Pairing a minibinder with a strand of a START-like domain

The binder covers a surface formed by the target's N-terminal tail, the β-strand that follows it, and a nearby loop leading into a helix. The target is a START-like domain-containing protein from Flammeovirga, possibly just one domain of it, and the design is a 63-residue minibinder. All structures and binding effects described here are computed, and none is measured.

Target sequence: MARFKYISEFEFKAPLHKLYPYFITPNLLKDWFADKVTENAEQKIMSFVWGNEEKIGKIAVRRQNQHVKYVFEKEEDQKSAYLDFKFDFSELAQSTFVTVTDYSDMDDMDELKELWEEFFGRLHEIVGG

Starting binder: RPPSLDDFEIEVRFKNGRRIYAFRAKASRSVYELDADGRLLAERGPASPEALAFLQRYVRERQ

In silico complex, binder last:
């Protein structure tokens, strides 16, 4: 089955240091992204729950205020699904830009776009902007 | 053998509200960039008219 790499960019007025914790901290992630989030820092594992579905991801990258990547368990002979968040502050725009890459077997790109717009809409209300 | 979507690595980017597809053929490493209307924006590597026609049909059916 083909897998799709969805890539989109979202603008926030909040500075990097206020925004980045919302992508790495379980108590902050559950405010906008998942119903429940738990972390095992020793094993570098993050668990995300939506309804009755749980996804367990390895923390593949964590660079303060720059990058966080979660890689999920492989299913058979497929490449691992992942979520990649990259952060950049633009002095020109006076804004923080988050680039999300969502690599999965979701093939409805309009639905996926609406989903991420919903997630980041909730986050905008929380962080201001 | 007819082309299949599984013959490609697929990226979808949203730029200025527009959906842009990038298909990279796994075997030949050719790249086809298409807009949401199936219009060819860029092409790199060995050309395959059969692959391009298939990808254009796929994209247009997703409108």
């Amino acid at each position: 089955m083909a897998r799709f790499k969805y890539i989109s960019e979202f603008e926030f007025k909040a500075p990097l240091h206020k925004l980045y914790p919302y992508f790495i901290t379980p108590n902050l992630l559950k405010d906008w992204f998942a119903d429940k989030v738990t972390e095992n820092a020793e094993q570098k594992i993050m668990s995300f729950v939506w309804g009755n579905e749980e996804k367990i991801g390895k923390i593949a990258v964590r660079r303060q205020n720059q990058h966080v990547k979660y890689v999920f368990e492989k299913e058979e002979d497929q490449k691992s699904a992942y979520l990649d968040f990259k952060f950049d502050f633009s002095e020109l725009a006076q804004s923080t830009f988050v680039t999300v890459t969502d690599y999965s077997d979701m093939d409805d790109m309009d639905e996926l776009k609406e989903l991420w717009e919903e997630f980041f809409g909730r986050l905008h209300e929380i962080v201001g902007g | 053998r007819p082309p299949s979507l599984d013959d490609f690595e697929i990226e979808v980017r949203f730029k200025n509200g527009r959906r842009i597809y990038a298909f990279r053929a796994k075997a030949s490493r050719s790249v086809y960039e298409l807009d949401a209307d199936g219009r060819l924006l860029a092409e790199r590597g060995p050309a395959s008219p059969e692959a391009l026609a298939f990808l254009q049909r796929y994209v247009r059916e997703r409108q």

In the starting model, the binder's first strand pairs with the target's strand through backbone hydrogen bonds linking binder Ile10, Val12 and Phe14 to target Lys5 and Ile7. Every substitution is in the binder, and each step is made on and compared with the running best, initially the starting design.

1. What does Ile10→Tyr/Phe14→Asp/Tyr58→Phe do to binding? The variant is predicted to bind about as tightly as the start, and is not kept. In the starting binder, Ile10 rests on target Phe4, helix residue Tyr58 grazes the same ring, and Phe14 lies against target Tyr6, Met109 and Lys113. The variant cannot be placed reliably, so contacts do not explain why such different side chains leave the prediction level.

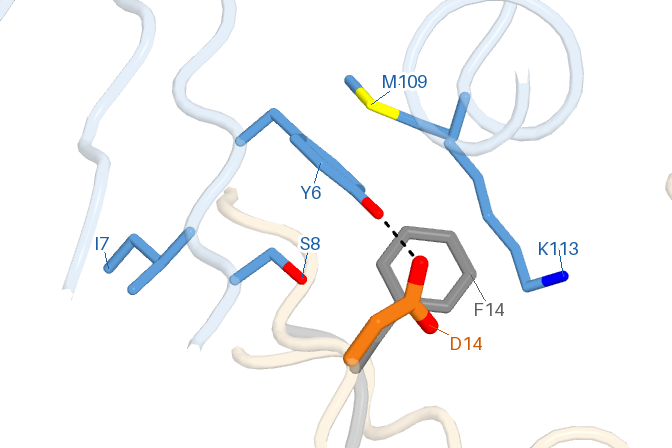
Binder Phe14→Asp, with the old side chain in gray, the new one in orange, and target Tyr6, Ile7, Ser8, Met109 and Lys113 in blue. Throughout, dashed lines are the polar contacts of just the one model drawn; only those that persist from model to model count as bonds in the text.

2. How does Ile10→Tyr/Phe14→Asp/Arg19→Asn compare? It is expected to be a weaker binder. Arg19, on the binder's second strand, forms a salt bridge with target Asp110 that neutral asparagine cannot make. That loss may account for the difference from step 1, but the two variants also differ at position 58, and neither has a dependable modelled position.

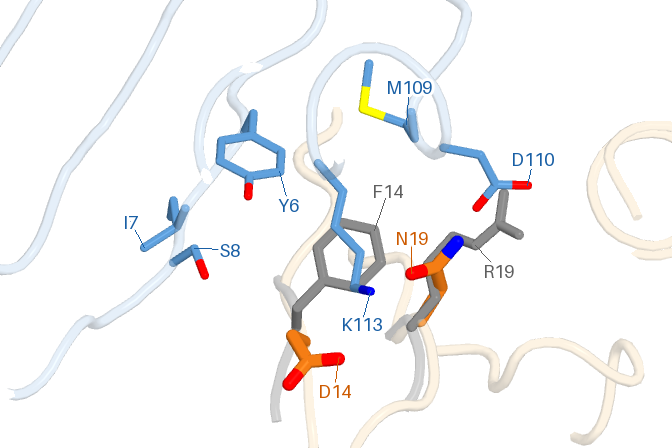
Phe14→Asp/Arg19→Asn, overlaid on the earlier pose, near target Tyr6, Met109, Asp110 and Lys113.

3. What if the first strand takes Ile10→Gln/Val12→Glu/Phe14→Asp? The design is predicted to bind more weakly. The original hydrophobic side chains cover target Phe4, Tyr6 and Met109, and all their replacements are polar or charged. The new arrangement is uncertain, but burying these groups would plausibly cost favorable interactions with water.

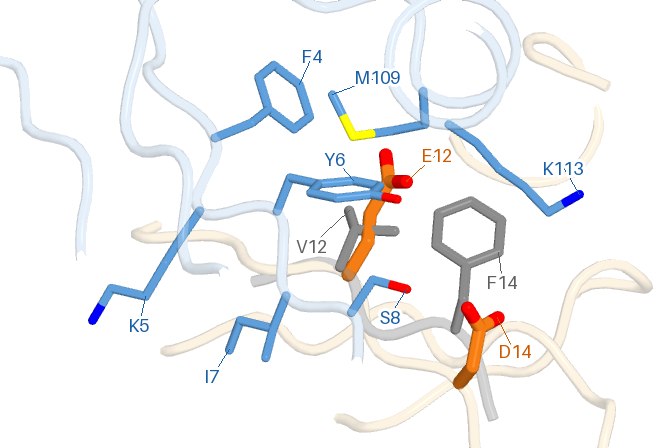
Val12→Glu/Phe14→Asp, superimposed on the earlier pose, with target Phe4, Tyr6, Met109 and Lys113.

4. What follows from Arg13→Val/Phe14→Trp/Lys26→Val? A weaker binder is expected. Binder Arg13 originally leans on target Ile7, while loop residue Lys26 has no lasting contact. Tryptophan may be too bulky for the space beside target Tyr6 and Lys113, though with three changes and no trustworthy model of the complex, this is only a guess.

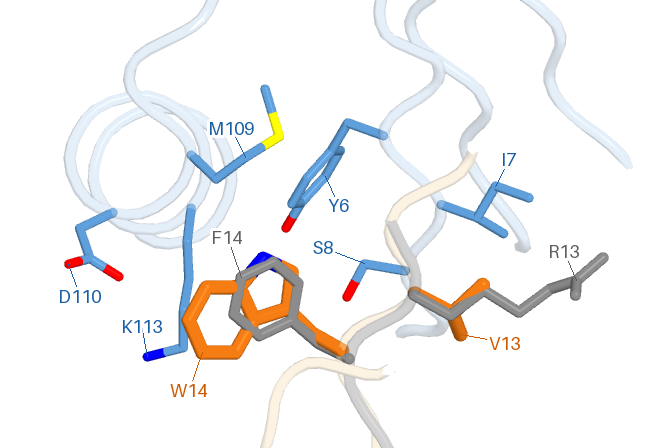
Arg13→Val/Phe14→Trp beside target Tyr6, Ile7, Met109 and Lys113.

5. What is the effect of Glu9→Arg alone? This variant is predicted to bind more weakly. Glu9, on the binder's first strand, starts out in a salt bridge with target Lys79. Arginine's placement is unresolved, but reversing the charge probably exchanges attraction for repulsion.

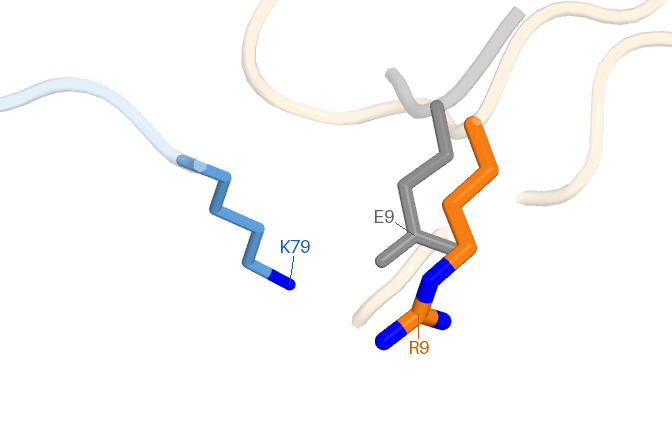
Binder Glu9→Arg with target Lys79.

6. How does the design fare with Glu11→Ser/Val12→Ser/Arg19→Ile? It is expected to be a weaker binder. Binder Glu11 and Arg19 form salt bridges with target Lys5 and Asp110, respectively, and binder Val12 touches target Met109. No clear binding geometry emerges for the variant, which gives up both charges and a hydrophobic side chain. Any of these losses could contribute.

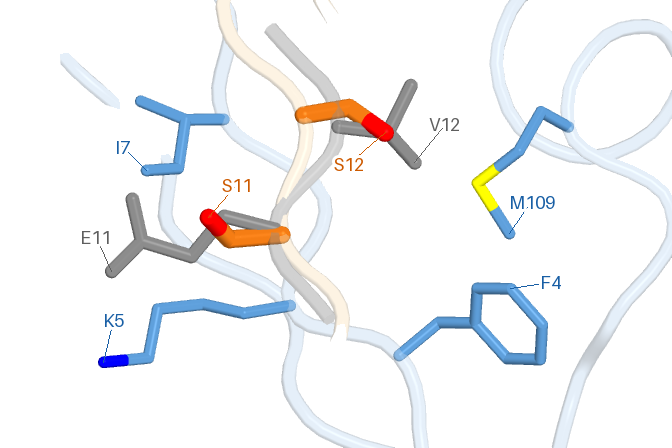
Glu11→Ser/Val12→Ser, overlaid on the earlier pose, with target Phe4, Lys5, Ile7 and Met109.

7. What about Leu5→Met/Phe14→Ile/Arg19→Lys? Together they give a design predicted to bind more weakly. Leu5, in the binder's opening loop, originally touches target Ala2. Each replacement preserves hydrophobicity or charge but alters shape: isoleucine offers target Tyr6 no ring, and lysine offers target Asp110 fewer hydrogen-bonding options. Shape may therefore matter, although the new contacts cannot be established.

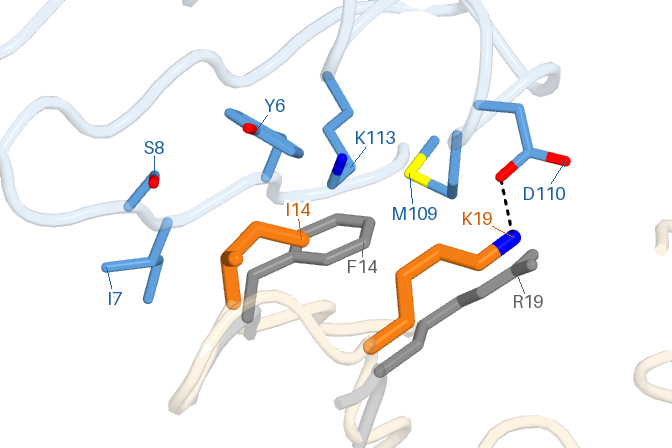
Phe14→Ile/Arg19→Lys near target Tyr6, Met109, Asp110 and Lys113.

8. Where does Val12→Ala/Arg13→Tyr/Glu33→Tyr lead? The result is expected to be a weaker binder. Alanine has less surface than valine to offer target Met109, and tyrosine puts a rigid ring where flexible arginine meets target Ile7. Glu33, on the binder's third strand, has no persistent contact to lose. With the variant's position in doubt, the cause stays open.

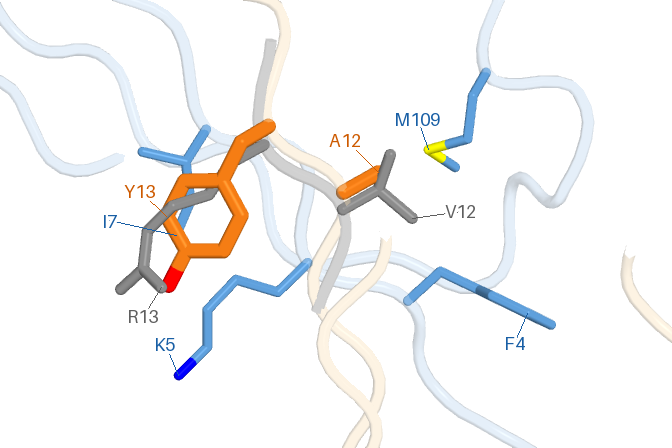
Val12→Ala/Arg13→Tyr with target Phe4, Lys5, Ile7 and Met109.

9. What happens with Ser4→Thr/Asp6→Met/Glu61→Ala, in the opening loop and the helix? The design is predicted to bind more tightly and becomes the running best, carrying all three forward. Binder Asp6 touches target Met1 and hydrogen-bonds to the backbone of target Ala2, whereas methionine lies against both residues. Positions 4 and 61 make no regular contact before or after. Elsewhere, binder Arg19 gains contact with target Met109, and binder Phe14 loses its backbone hydrogen bond to target Ile7. A hydrophobic match with the target's tail is a reasonable explanation, but Met6 is not tested alone.

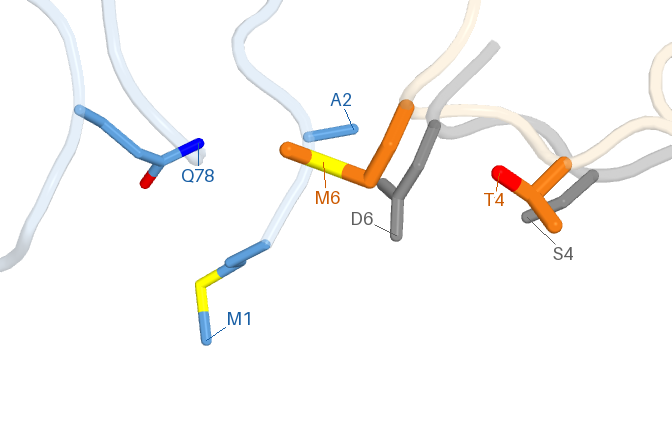
Ser4→Thr/Asp6→Met beside target Met1, Ala2 and Gln78.

10. How does this running best respond to Leu5→His/Met6→Leu/Arg62→Glu? The variant is predicted to bind far more weakly. Beforehand, binder Leu5 and Met6 cover the target's tail, and Arg62 on the binder's helix forms a salt bridge with target Asp107. Glutamate could repel that aspartate, and the altered loop could fit the tail less well. There is no reliable structure to help distinguish these possibilities.

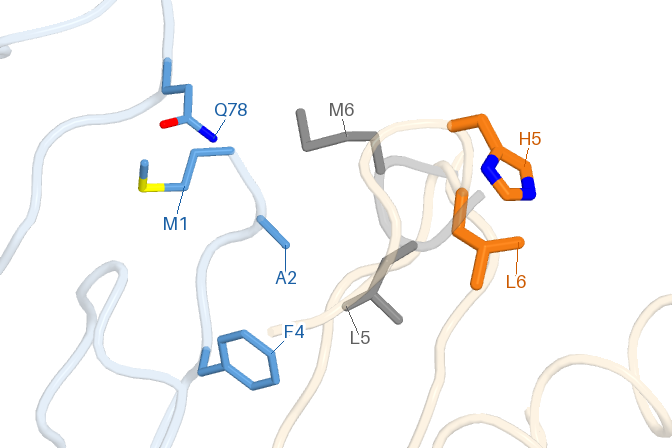
Leu5→His/Met6→Leu, set onto the earlier pose, with target Met1, Ala2, Phe4 and Gln78.

11. What does Arg13→Val do by itself? It yields what is expected to be a weaker binder. Valine touches target Ile7, as arginine does, and binder Phe14 even recovers its backbone hydrogen bond to that residue. Valine also generally suits β-strands, so neither the contacts nor strand preference explains the result.

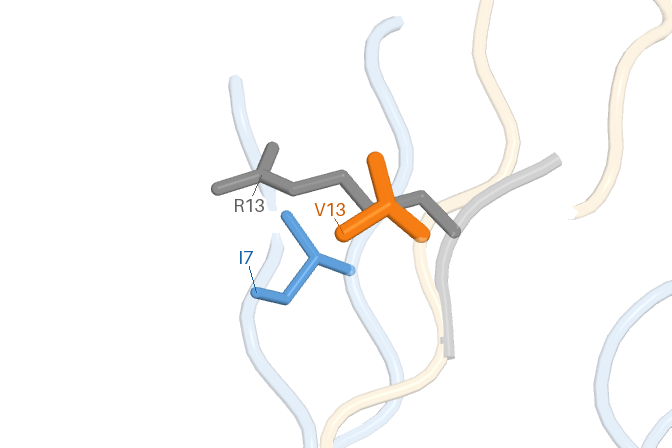
Arg13→Val next to target Ile7.

12. What comes of Tyr21→Trp/Ala42→Arg/Glu43→Leu, on the second and fourth strands? The design is predicted to bind much more weakly. None of the original residues touches the target consistently, and the variant has no settled placement, so contacts give no answer. The substitutions might disturb the sheet that supports the binder's first strand.

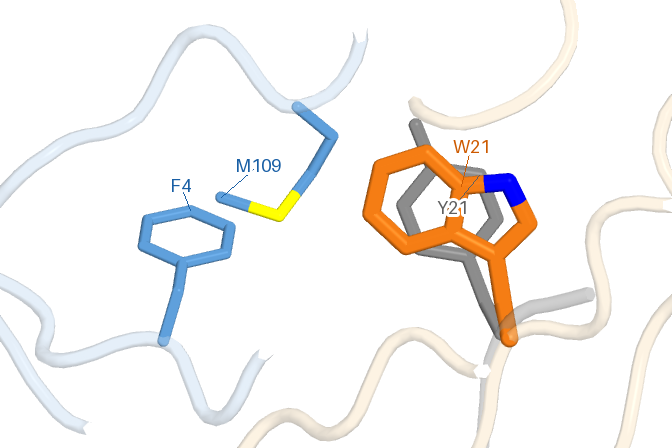
Tyr21→Trp with target Phe4 and Met109.

13. And Glu11→Ile/Val12→Phe/Arg19→Pro? This is expected to be a far weaker binder. It removes the charges that pair with target Lys5 and Asp110, and introduces a large ring where valine meets target Met109. Proline, which lacks a backbone amide hydrogen, may also disrupt the binder's second strand. These are chemical inferences, since the modelled complex is too uncertain to interpret.

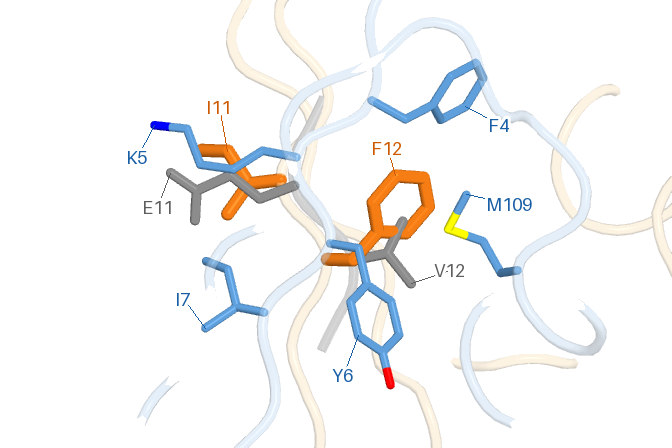
Glu11→Ile/Val12→Phe, superimposed on the earlier pose, near target Phe4, Lys5, Tyr6, Ile7 and Met109.

14. What is the result of Phe14→Glu? The design is predicted to bind far more tightly and becomes the running best. Glutamate gives up the ring's contact with target Met109 but still lies against target Tyr6 and Lys113, now forming a salt bridge with the lysine. It also restores the backbone pairing with target Ile7 and adds a backbone hydrogen bond to target Ser8. Binder Val12 gains contact with target Tyr6, and binder Tyr21 with target Met109, while binder Leu5 leaves target Ala2 and binder Glu11 loses its salt bridge to target Lys5. Glutamate seems long enough to preserve packing while delivering a complementary charge. The aspartate of steps 1 to 3 may be too short to do both, though its accompanying substitutions cloud the comparison.

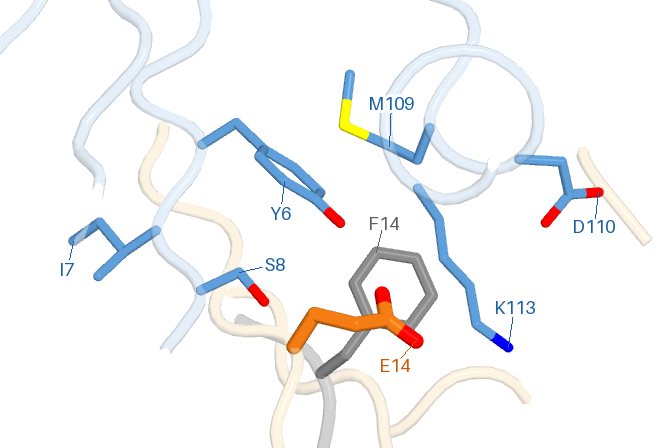
Phe14→Glu among target Tyr6, Ile7, Ser8, Met109, Asp110 and Lys113.

15. With Glu14 in place, what does Ile10→Ala do? A much weaker binder is expected. Alanine retains both the backbone hydrogen bond to target Lys5 and contact with target Phe4. Binder Leu5 and Val12 now reach that ring too, and Leu5 returns to target Ala2. These additions do not explain the decline, but a methyl group probably buries much less of the ring than isoleucine does.

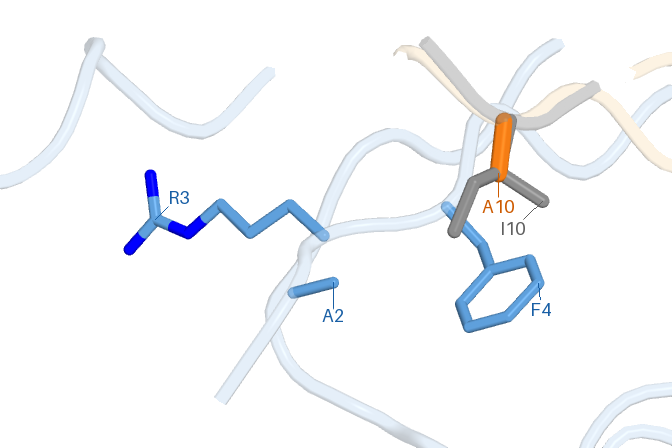
Ile10→Ala beside target Ala2, Arg3 and Phe4.

16. How does Val12→Leu affect the design? It is predicted to bind far more weakly. Leucine keeps valine's backbone hydrogen bonds and its contacts with target Tyr6 and Met109, and extends to target Phe4 and Asp107. Binder Glu11 regains its salt bridge, binder Glu14 hydrogen-bonds to target Tyr6, and target Phe4 gains binder Leu5 as a neighbor while losing binder Tyr58. The larger side chain may crowd the interface and displace the binder's helix, so added contacts need not mean a better fit.

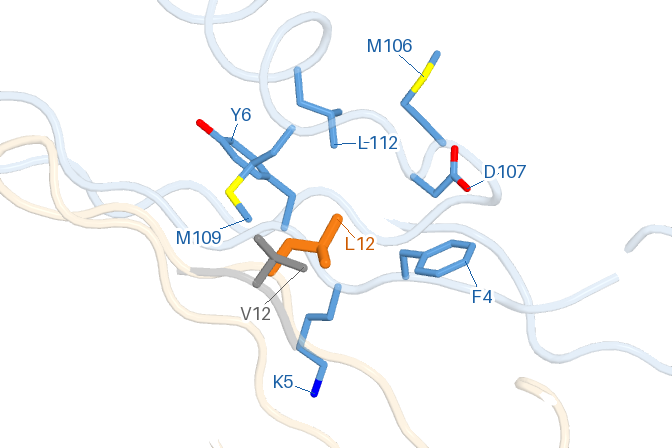
Val12→Leu with target Phe4, Tyr6, Met106, Asp107, Met109 and Leu112.

17. What does Glu11→His/Glu14→Leu/Tyr21→Met bring? The variant is expected to be a far weaker binder. In the running best, Glu11 touches target Ile7, Glu14 pairs with target Lys113, and Tyr21 rests on target Met109. Leucine cannot form the salt bridge, which makes it a likely contributor given step 14, but its effect is not isolated and the new geometry is undetermined.

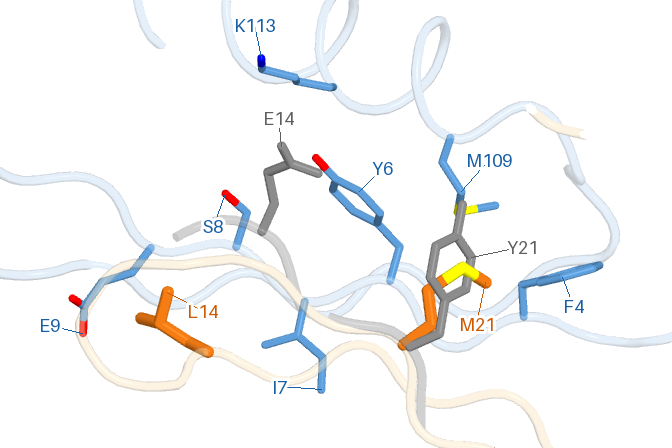
Glu14→Leu/Tyr21→Met, overlaid on the earlier pose, near target Phe4, Tyr6, Ile7, Met109 and Lys113.

18. What happens with just Glu11→Tyr? The design is predicted to bind much more weakly. Binder Glu11 lies against target Ile7 and no longer bridges to target Lys5, so a broken salt bridge is not the explanation. Tyrosine cannot be located with any assurance. Its ring may fit poorly, or the negative charge may help even at a distance.

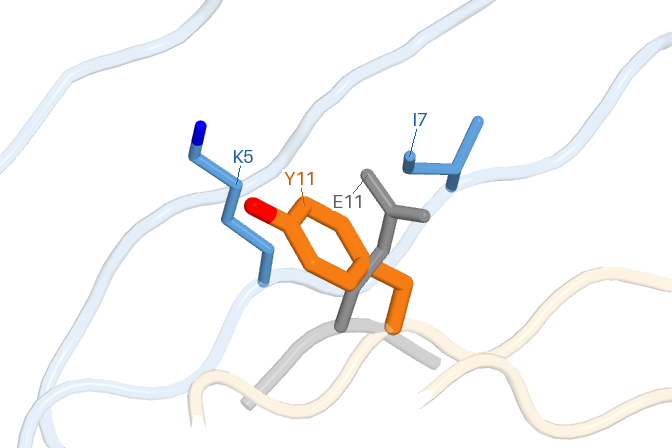
Glu11→Tyr with target Lys5 and Ile7.

19. How does Met6→Leu/Ile10→Gln/Tyr58→Ala turn out? It is expected to be a much weaker binder. In the running best, Met6 covers target Met1 and Ala2, while Ile10 and Tyr58 both press against target Phe4. Polar glutamine and small alanine would plausibly leave that ring poorly covered, in keeping with step 15. The variant has no convincing bound arrangement, however, and Leu6 could also contribute.

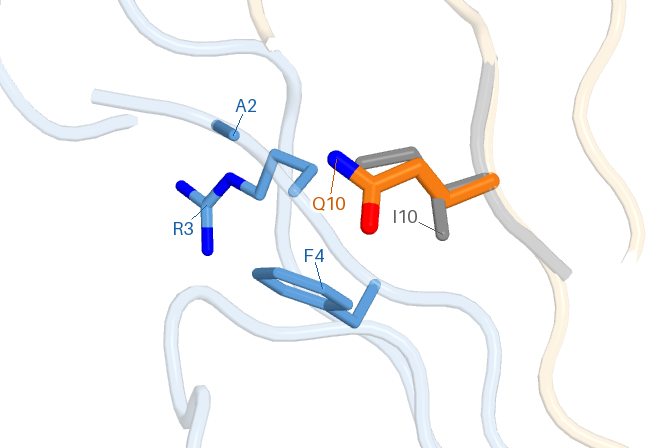
Ile10→Gln, set onto the earlier pose, beside target Ala2, Arg3 and Phe4.

The best design overall comes from step 14 and carries Ser4→Thr/Asp6→Met/Phe14→Glu/Glu61→Ala. It is predicted to bind far more tightly than the start, and its interface is modelled with confidence.

Final binder: RPPTLMDFEIEVREKNGRRIYAFRAKASRSVYELDADGRLLAERGPASPEALAFLQRYVRARQ

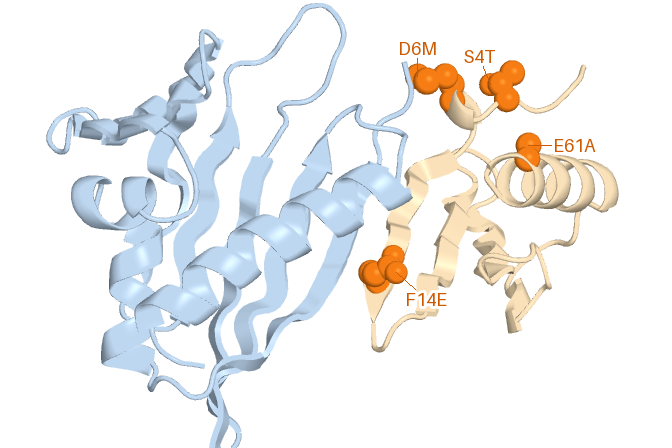
The whole final complex, with the target in pale blue, the binder in pale orange, and side chains that differ from the start as orange spheres.

Against this target, the predictions favor a binder strand whose positions 10, 12 and 14 pair with the backbone of target Lys5 and Ile7. Single substitutions support a substantial hydrophobic side chain such as isoleucine at 10, against target Phe4, and a compact valine at 12, against target Tyr6 and Met109. At 14 they favor glutamate, which reaches target Lys113. In between, binder Glu11 and Arg13 lie on target Ile7 and are preferred to tyrosine and valine, respectively.

Around that strand, the evidence comes from combined substitutions and is less specific. The predictions favor binder Met6 on the target's tail, Tyr21 on target Met109 and Tyr58 on target Phe4. They also favor binder Arg19, which bridges to target Asp110, and binder Arg62, which in the final model hydrogen-bonds to the backbone of target Asp107. They argue against shrinking binder position 10, enlarging 12, reversing the charge at 9, or making 10, 12 and 14 all polar at once.